Engineer: The surface this nanobody covers on an arthropod sulfiredoxin combines exposed strands, a hydrophobic patch and acidic loop residues.

The target sequence is: MDNTIHSAGIAEVHNVPMSVIKRPIPSVLDEPKVQSLMATINSESSEGEVPPVDILWIIGSEGGNYYFSFGGCHRFEAYKRLNRETIKAKLVRSTLGDLYHYMGSSAPKYLA

The starting binder is: EVQLVESGGGLVQAGGSLRLSCAASGFTFSDAYMDWYRQAPGKQRVVVASITPSGGTIYSNSVKGRFTISRDNAKNTVYLQMNSLKPEDTAVYYCAAFEVLGGGGFRLYWGQGTQVTVSS

Modelled complex:
């Protein structure tokens, strides 16, 4: 796969499996915000009002796919506490350099 | 080679029903998260229904109560039962699969799409 090839799914919103998303930086959570979001997600009439989270999608040197989340900590926590198997997310095609922006020297030096 | 092949699309009058099927091969179907997406003319492709390996279902607000996603793991097939169809449901419908990888990621595979046209 060529780094210049544009994927049809880059701008789309997906129901992404929670189990594959890595959040390497601990969240600072406002409990009232989390509770409010949980109520919104649980309501059939208002669930659509919760914006998708952004997930950094990195394709490794051997074609592996890696998914990191840094923003949307209250939304992510709300889905987690509700034991949801998936989270509404937008995949943002990203690089190791983008990952270093969030993690600094803690970022992996290599992804296969 | 992963393949997802949709079928069951066609022309139907408003208020009618269609059942879409997606036959899958090339991955462990029973572990996969299966989705239906649609793309209306001139619009972005959006997810409309998802079914998890455990059988949990998720629907967009626009189809909730009218569409039902289901899976048959013995046949490696996912279905979309579409009832009470409206002209705004006119789109190409795509089957998709999220294959969860052992390294903590996933691959997203797409079918070729099947046209659904709802006449008023």
């Amino acid at each position: 796969m060529d780094n210049t090839i544009h994927s049809a799914g880059i701008a789309e919103v997906h129901n992404v499996p929670m189990s594959v998303i890595k959040r390497p930086i601990p969240s600072v959570l406002d409990e009232p915000k989390v509770q409010s979001l949980m109520a919104t997600i649980n309501s059939e009439s208002s669930e659509g009002e919760v914006p998708p989270v952004d997930i950094l999608w990195i394709i490794g040197s051997e074609g592996g796919n890696y998914y990191f989340s840094f923003g949307g900590c209250h939304r992510f926590e709300a889905y987690k506490r509700l034991n949801r198997e998936t989270i509404k997310a937008k995949l943002v095609r990203s690089t190791l350099g983008d990952l270093y922006h969030y993690m600094g020297s803690s970022a992996p030096k290599y992804l296969a | 080679e992963v393949q997802l092949v949709e079928s069951g699309g066609g022309l139907v009058q408003a208020g009618g029903s269609l059942r879409l099927s997606c036959a899958a091969s090339g991955f462990t179907f029973s572990d996969a998260y299966m989705d239906w997406y649609r793309q209306a003319p001139g619009k972005q492709r959006v997810v409309v229904a998802s079914i998890t390996p455990s059988g949990g279902t998720i629907y967009s607000n626009s189809v909730k109560g009218r569409f039902t996603i289901s899976r048959d793991n013995a046949k490696n097939t996912v279905y979309l039962q579409m009832n009470s169809l409206k002209p705004e449901d006119t789109a190409v419908y795509y089957c998709a699969a999220f294959e969860v990888l052992g390294g903590g990621g996933f691959r997203l595979y797409w079918g070729q799409g099947t046209q659904v046209t709802v006449s008023s």

How should I read the comparisons?

Analyst: All structures and binding outcomes here are computed, not measured. Each round modifies the template, the best design so far. Numbering is sequential along each chain, with no antibody scheme, and every change is in the binder.

Engineer: What do S50T in CDR2 and F106A in CDR3 do?

Analyst: Predicted affinity is higher, and this becomes the template. Threonine keeps serine's hydrogen bond and packing with target N15. Alanine gives up the ring's contacts with target V16 and L91 but still touches V20 and Y67, while its backbone bond moves from Y67 to N65. Neither change can be credited alone.

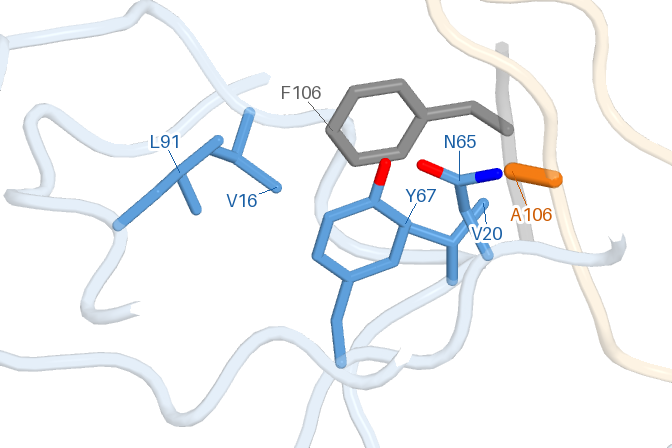
F106A is shown with the old side chain gray, the new one orange, and target V16, V20, N65, Y67 and L91 blue. Dashes in these pictures mark polar contacts in a single prediction; the description keeps to bonds found in a majority of the models.

Engineer: And T50Y, S54K and G105L?

Analyst: The calculation strongly disfavors them, and no reliable complex emerges. In the template, binder T50 and S54 hydrogen-bond to target N15 and E85, respectively. Larger side chains may not fit those polar contacts.

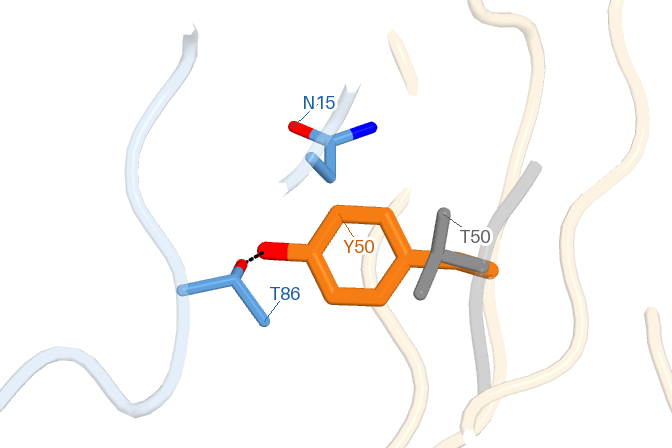
T50Y appears beside target N15 and T86.

Engineer: What about F98R and R107Y in CDR3?

Analyst: Predicted affinity is much lower, with the binding position uncertain. Binder F98 lies against target P17 and Y67, where a charge is plausibly unwelcome. The arginine bonding to the target backbone at E62 and G63 is also removed.

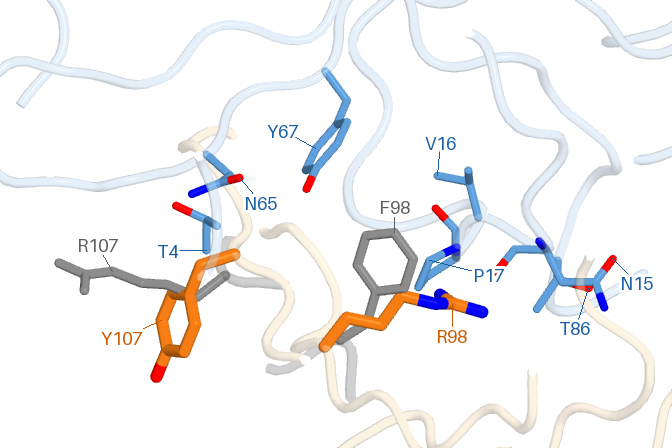
F98R and R107Y are overlaid on the earlier pose, near target P17, N65 and Y67.

Engineer: Y33S in CDR1, with R107F?

Analyst: That pair is disfavored by the calculation. Serine hardly reaches target P17 and T86, which tyrosine covers. Phenylalanine rests on target G63 but cannot donate arginine's hydrogen bonds. Either loss could matter.

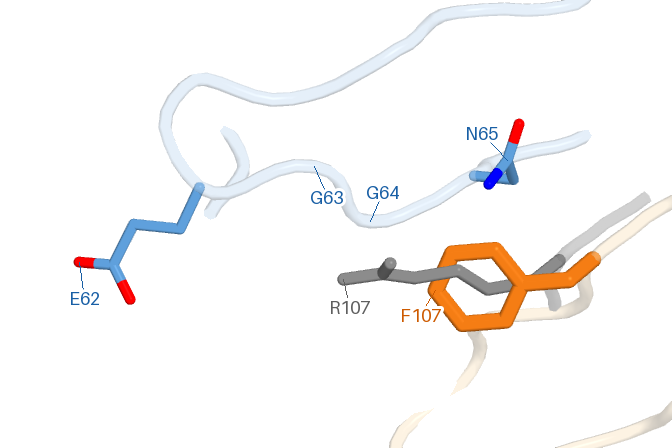
R107F is shown with target E62 through N65.

Engineer: How do Y33W, A106L and R107S fare?

Analyst: Predicted affinity is far lower. Tryptophan keeps target P17 but loses T86, leucine adds contact with P17, and serine bonds to N65 instead of E62 and G63. These mixed exchanges don't explain so large a drop.

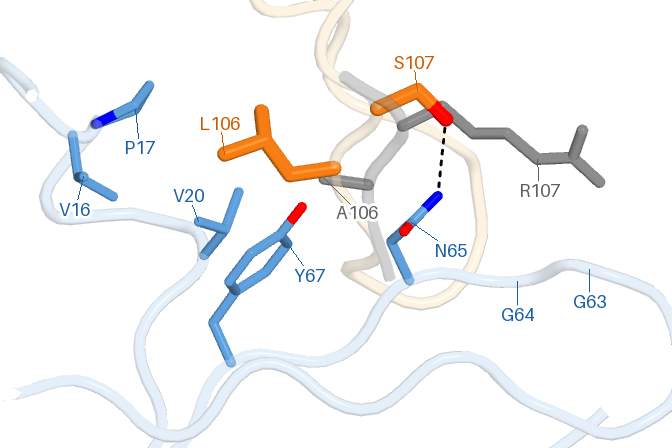
A106L and R107S appear near target P17, V20, N65 and Y67.

Engineer: T52H with A106S?

Analyst: The calculation heavily disfavors this. Histidine keeps threonine's contacts with target E85 and adds T86, while serine loses alanine's packing against target Y67. A hydroxyl may suit that hydrophobic patch poorly, though its effect isn't isolated.

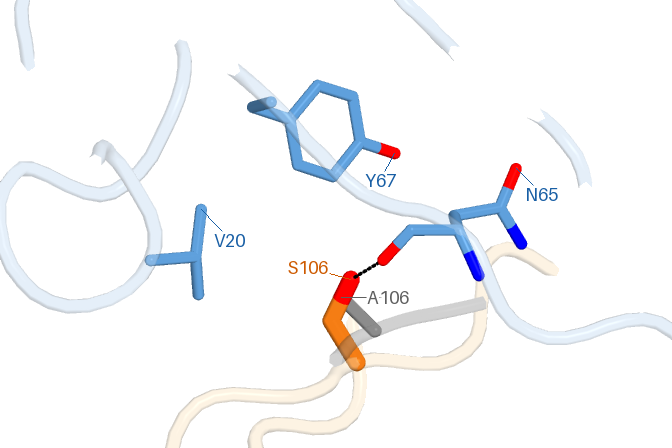
A106S sits beside target V20, N65 and Y67.

Engineer: And I58L with A106H?

Analyst: Predicted affinity is much lower, without a dependable pose. Binder I58 only grazes target N15 and T86, whereas A106 nestles against target V20 and Y67. That makes the polar histidine ring a suspect.

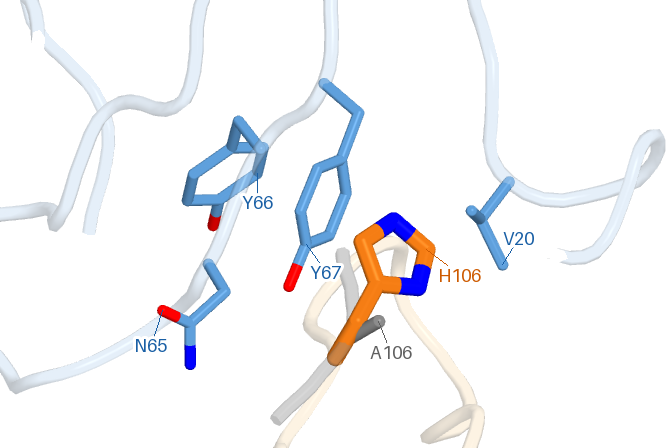
A106H is drawn with target V20, N65, Y66 and Y67.

Engineer: What comes of P53T, I58Y and R107N?

Analyst: The calculation favors them, and all enter the template. Tyrosine reaches beyond isoleucine to lie against target R84 and E85, hydrogen-bonding to the E85 backbone. Asparagine trades arginine's backbone partners for target N65, and binder position 53 has no consistent contact before or after. Binder N61 also gains a bond to the backbone of target E44, so the benefit may be shared.

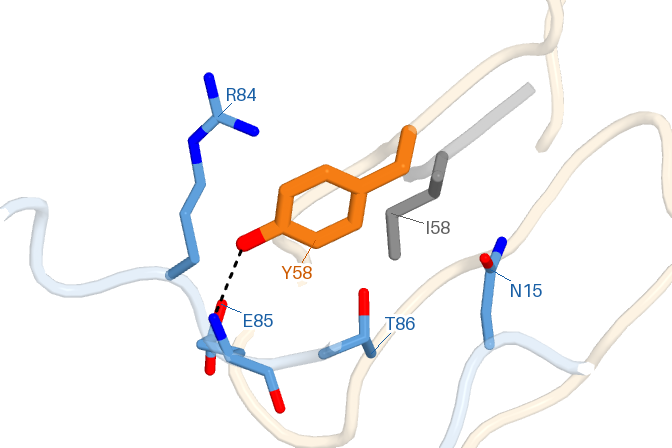
I58Y appears with target N15, R84, E85 and T86.

Engineer: G56Q, Y58K and F98L?

Analyst: Predicted affinity is far lower. Glutamine gains a bond to target E85, but lysine abandons tyrosine's R84 and E85 contacts for N15. Leucine touches target P17 and Y67, where phenylalanine now touches V16 and P17. Losing the aromatic surfaces may outweigh the new bond.

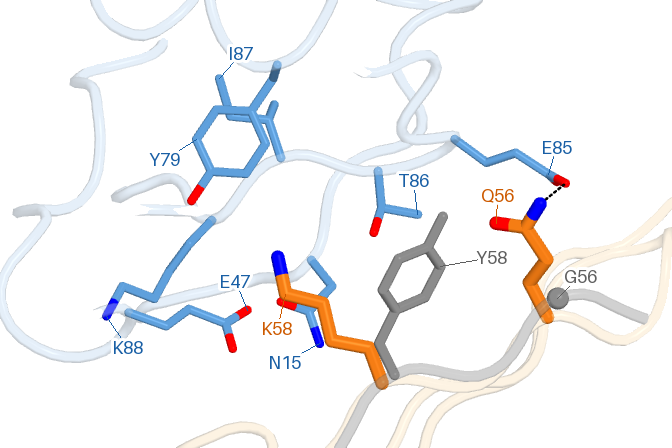
Y58K and G56Q are shown near target N15, E85 and T86.

Engineer: What about T50R and G104S?

Analyst: They are strongly disfavored by the calculation, which settles on no trustworthy arrangement. Binder G104 only brushes target V20 and K22. Arginine, like tyrosine earlier, may be too large for threonine's place against target N15.

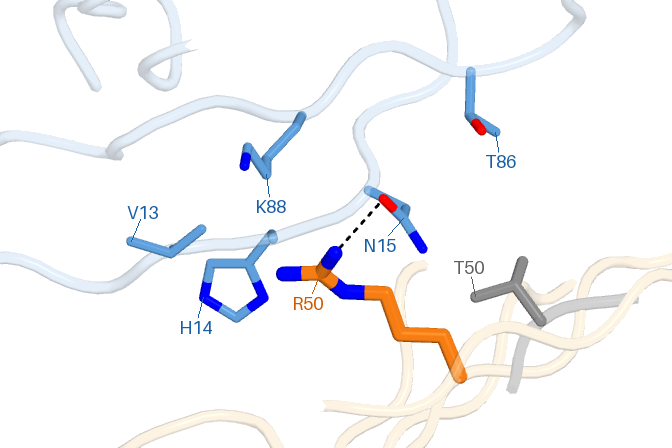
T50R is drawn among target H14, N15, T86 and K88.

Engineer: T52K, Y58M and F98E?

Analyst: Predicted affinity is much lower, and the new contacts cannot be assigned. The changes remove hydroxyl-bearing partners of target E85 and put a carboxylate where phenylalanine meets target V16 and P17. Burying that charge would probably be costly.

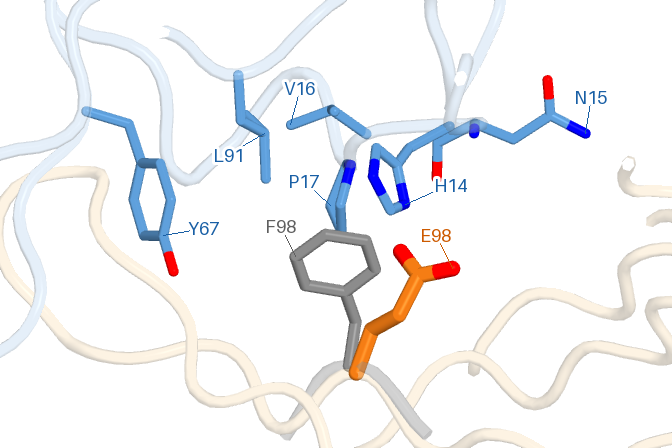
F98E is overlaid on the earlier pose beside target V16, P17 and Y67.

Engineer: How does the round with Y33I and T50H go?

Analyst: The calculation disfavors it sharply and leaves the pose unresolved. Isoleucine may fail to span target P17, E85 and T86 as tyrosine does, and histidine may crowd target N15.

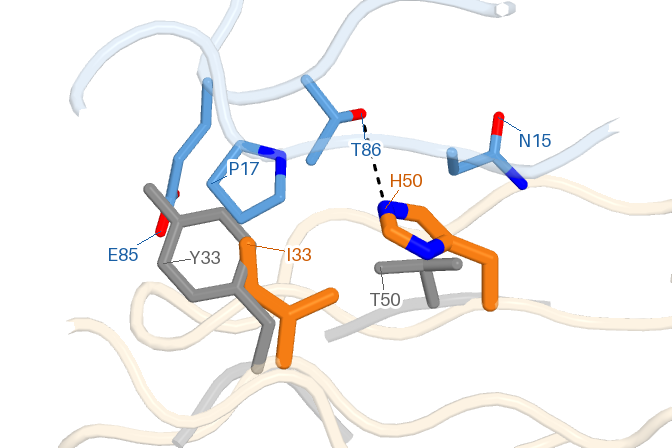
Y33I and T50H appear with target N15, P17, E85 and T86.

Engineer: And Y33R with D35S, both in CDR1?

Analyst: Predicted affinity is far lower, again without a credible complex. Binder D35 scarcely meets target N15, so losing the Y33 ring is the more visible explanation, although aspartate could matter within the nanobody itself.

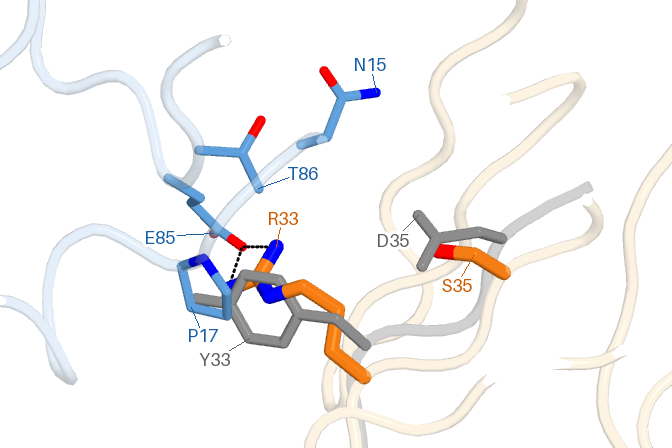
Y33R and D35S are shown against target N15, P17, E85 and T86.

Engineer: T52E and A106L?

Analyst: Predicted affinity is lower. Glutamate bonds to target T86 but brings its negative charge close to E85, threonine's former partner, and binder Y58 loses its hold on that residue. Leucine adds packing on target P17 and Y67 but loses the backbone bond to N65. Repulsion and lost bonds may offset the gains.

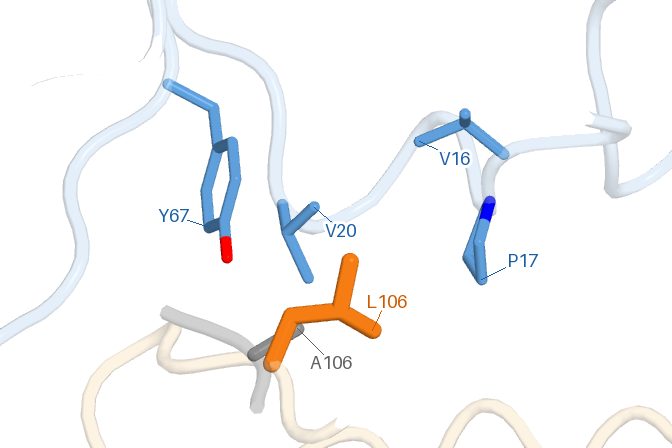
A106L sits among target V16, P17, V20 and Y67.

Engineer: What do G104F and A106W do?

Analyst: The calculation strongly disfavors them. Phenylalanine reaches target Y66, unlike glycine, and tryptophan adds packing on Y67. Meanwhile, binder framework residues Q44 and W110 lose packing on target I10 and E12. Bulk here may shift the rest of the nanobody.

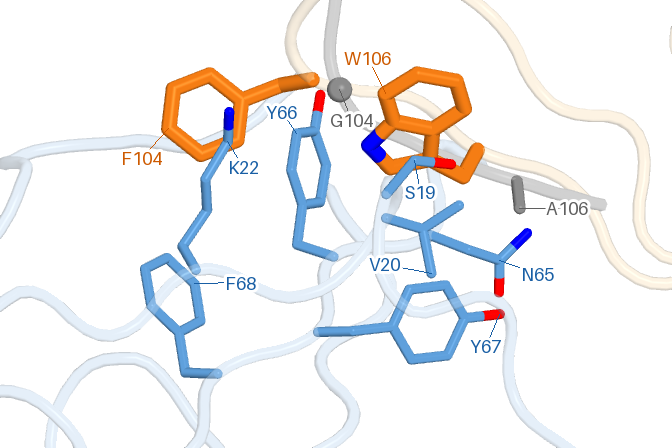
A106W and G104F appear near target V20, N65, Y66 and Y67.

Engineer: S54H together with F98L?

Analyst: Predicted affinity is much lower. Histidine loses serine's hydrogen bond to target E85, and leucine again exchanges target V16 for Y67. Binder Y33, Q44 and R45 also lose some packing, suggesting a wider disturbance.

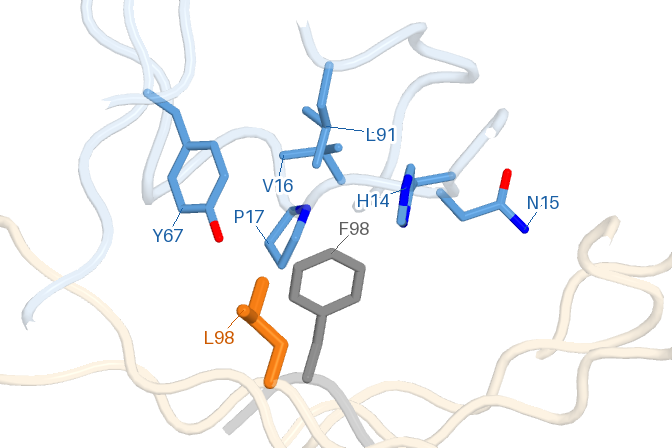
F98L is drawn with target V16, P17 and Y67.

Engineer: And G105L with L108R in CDR3?

Analyst: This pair is favored by the calculation and is kept. Where glycine makes only glancing contact, leucine lies across target G64, N65 and Y66. Arginine hydrogen-bonds to target H14, which the old leucine hardly reaches. Binder Y37 also gains contacts with target E12 and V13, though binder Y58 stops packing on target E85. Both changes plausibly fill underused surface.

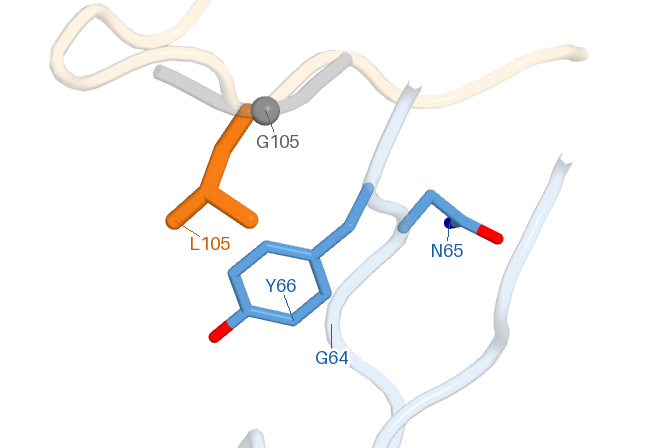
G105L is shown beside target G64, N65 and Y66.

Engineer: Which design is best overall?

Analyst: The one carrying S50T, P53T, I58Y, G105L, F106A, R107N and L108R. Its predicted affinity is much higher than the starting binder's, and its interface is modelled with confidence.

Its sequence is: EVQLVESGGGLVQAGGSLRLSCAASGFTFSDAYMDWYRQAPGKQRVVVATITTSGGTYYSNSVKGRFTISRDNAKNTVYLQMNSLKPEDTAVYYCAAFEVLGGGLANRYWGQGTQVTVSS

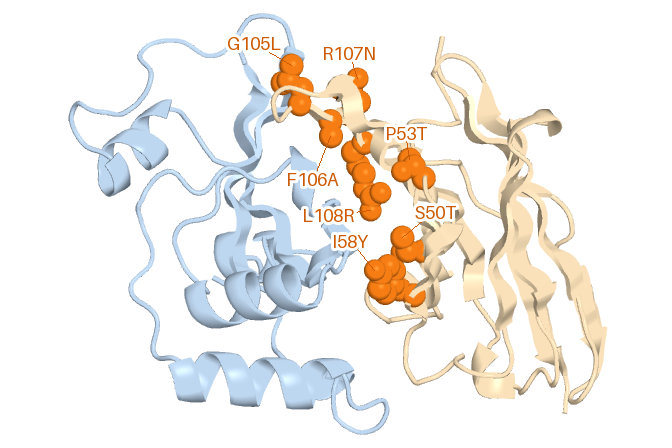
The final complex shows the target in pale blue and the binder in pale orange, with side chains that differ from the start as orange spheres.

Engineer: So what does this target want from a binder?

Analyst: The predictions favor aromatic Y33 and F98 around target P17, with nonpolar V100 and small A106 against target V20. They favor short hydroxyl side chains at the polar sites: T50 for target N15, and T52 and S54 for target E85. Binder framework residues Y37, Q44 and R45 hold the target stretch from A11 to H14, including a salt bridge to E12, although no round varies them.

Binder Y58, hydrophobic L105, and hydrogen-bonding N107 and R108 belong to favored combinations, so their separate worth is unknown. With the same caution about grouped changes, the predictions argue against bulk at binder position 50, charge at 52 or 98, replacing Y33 or F98, and larger or polar residues at 106. Extra local contacts often accompany lower predicted affinity when established ones are lost.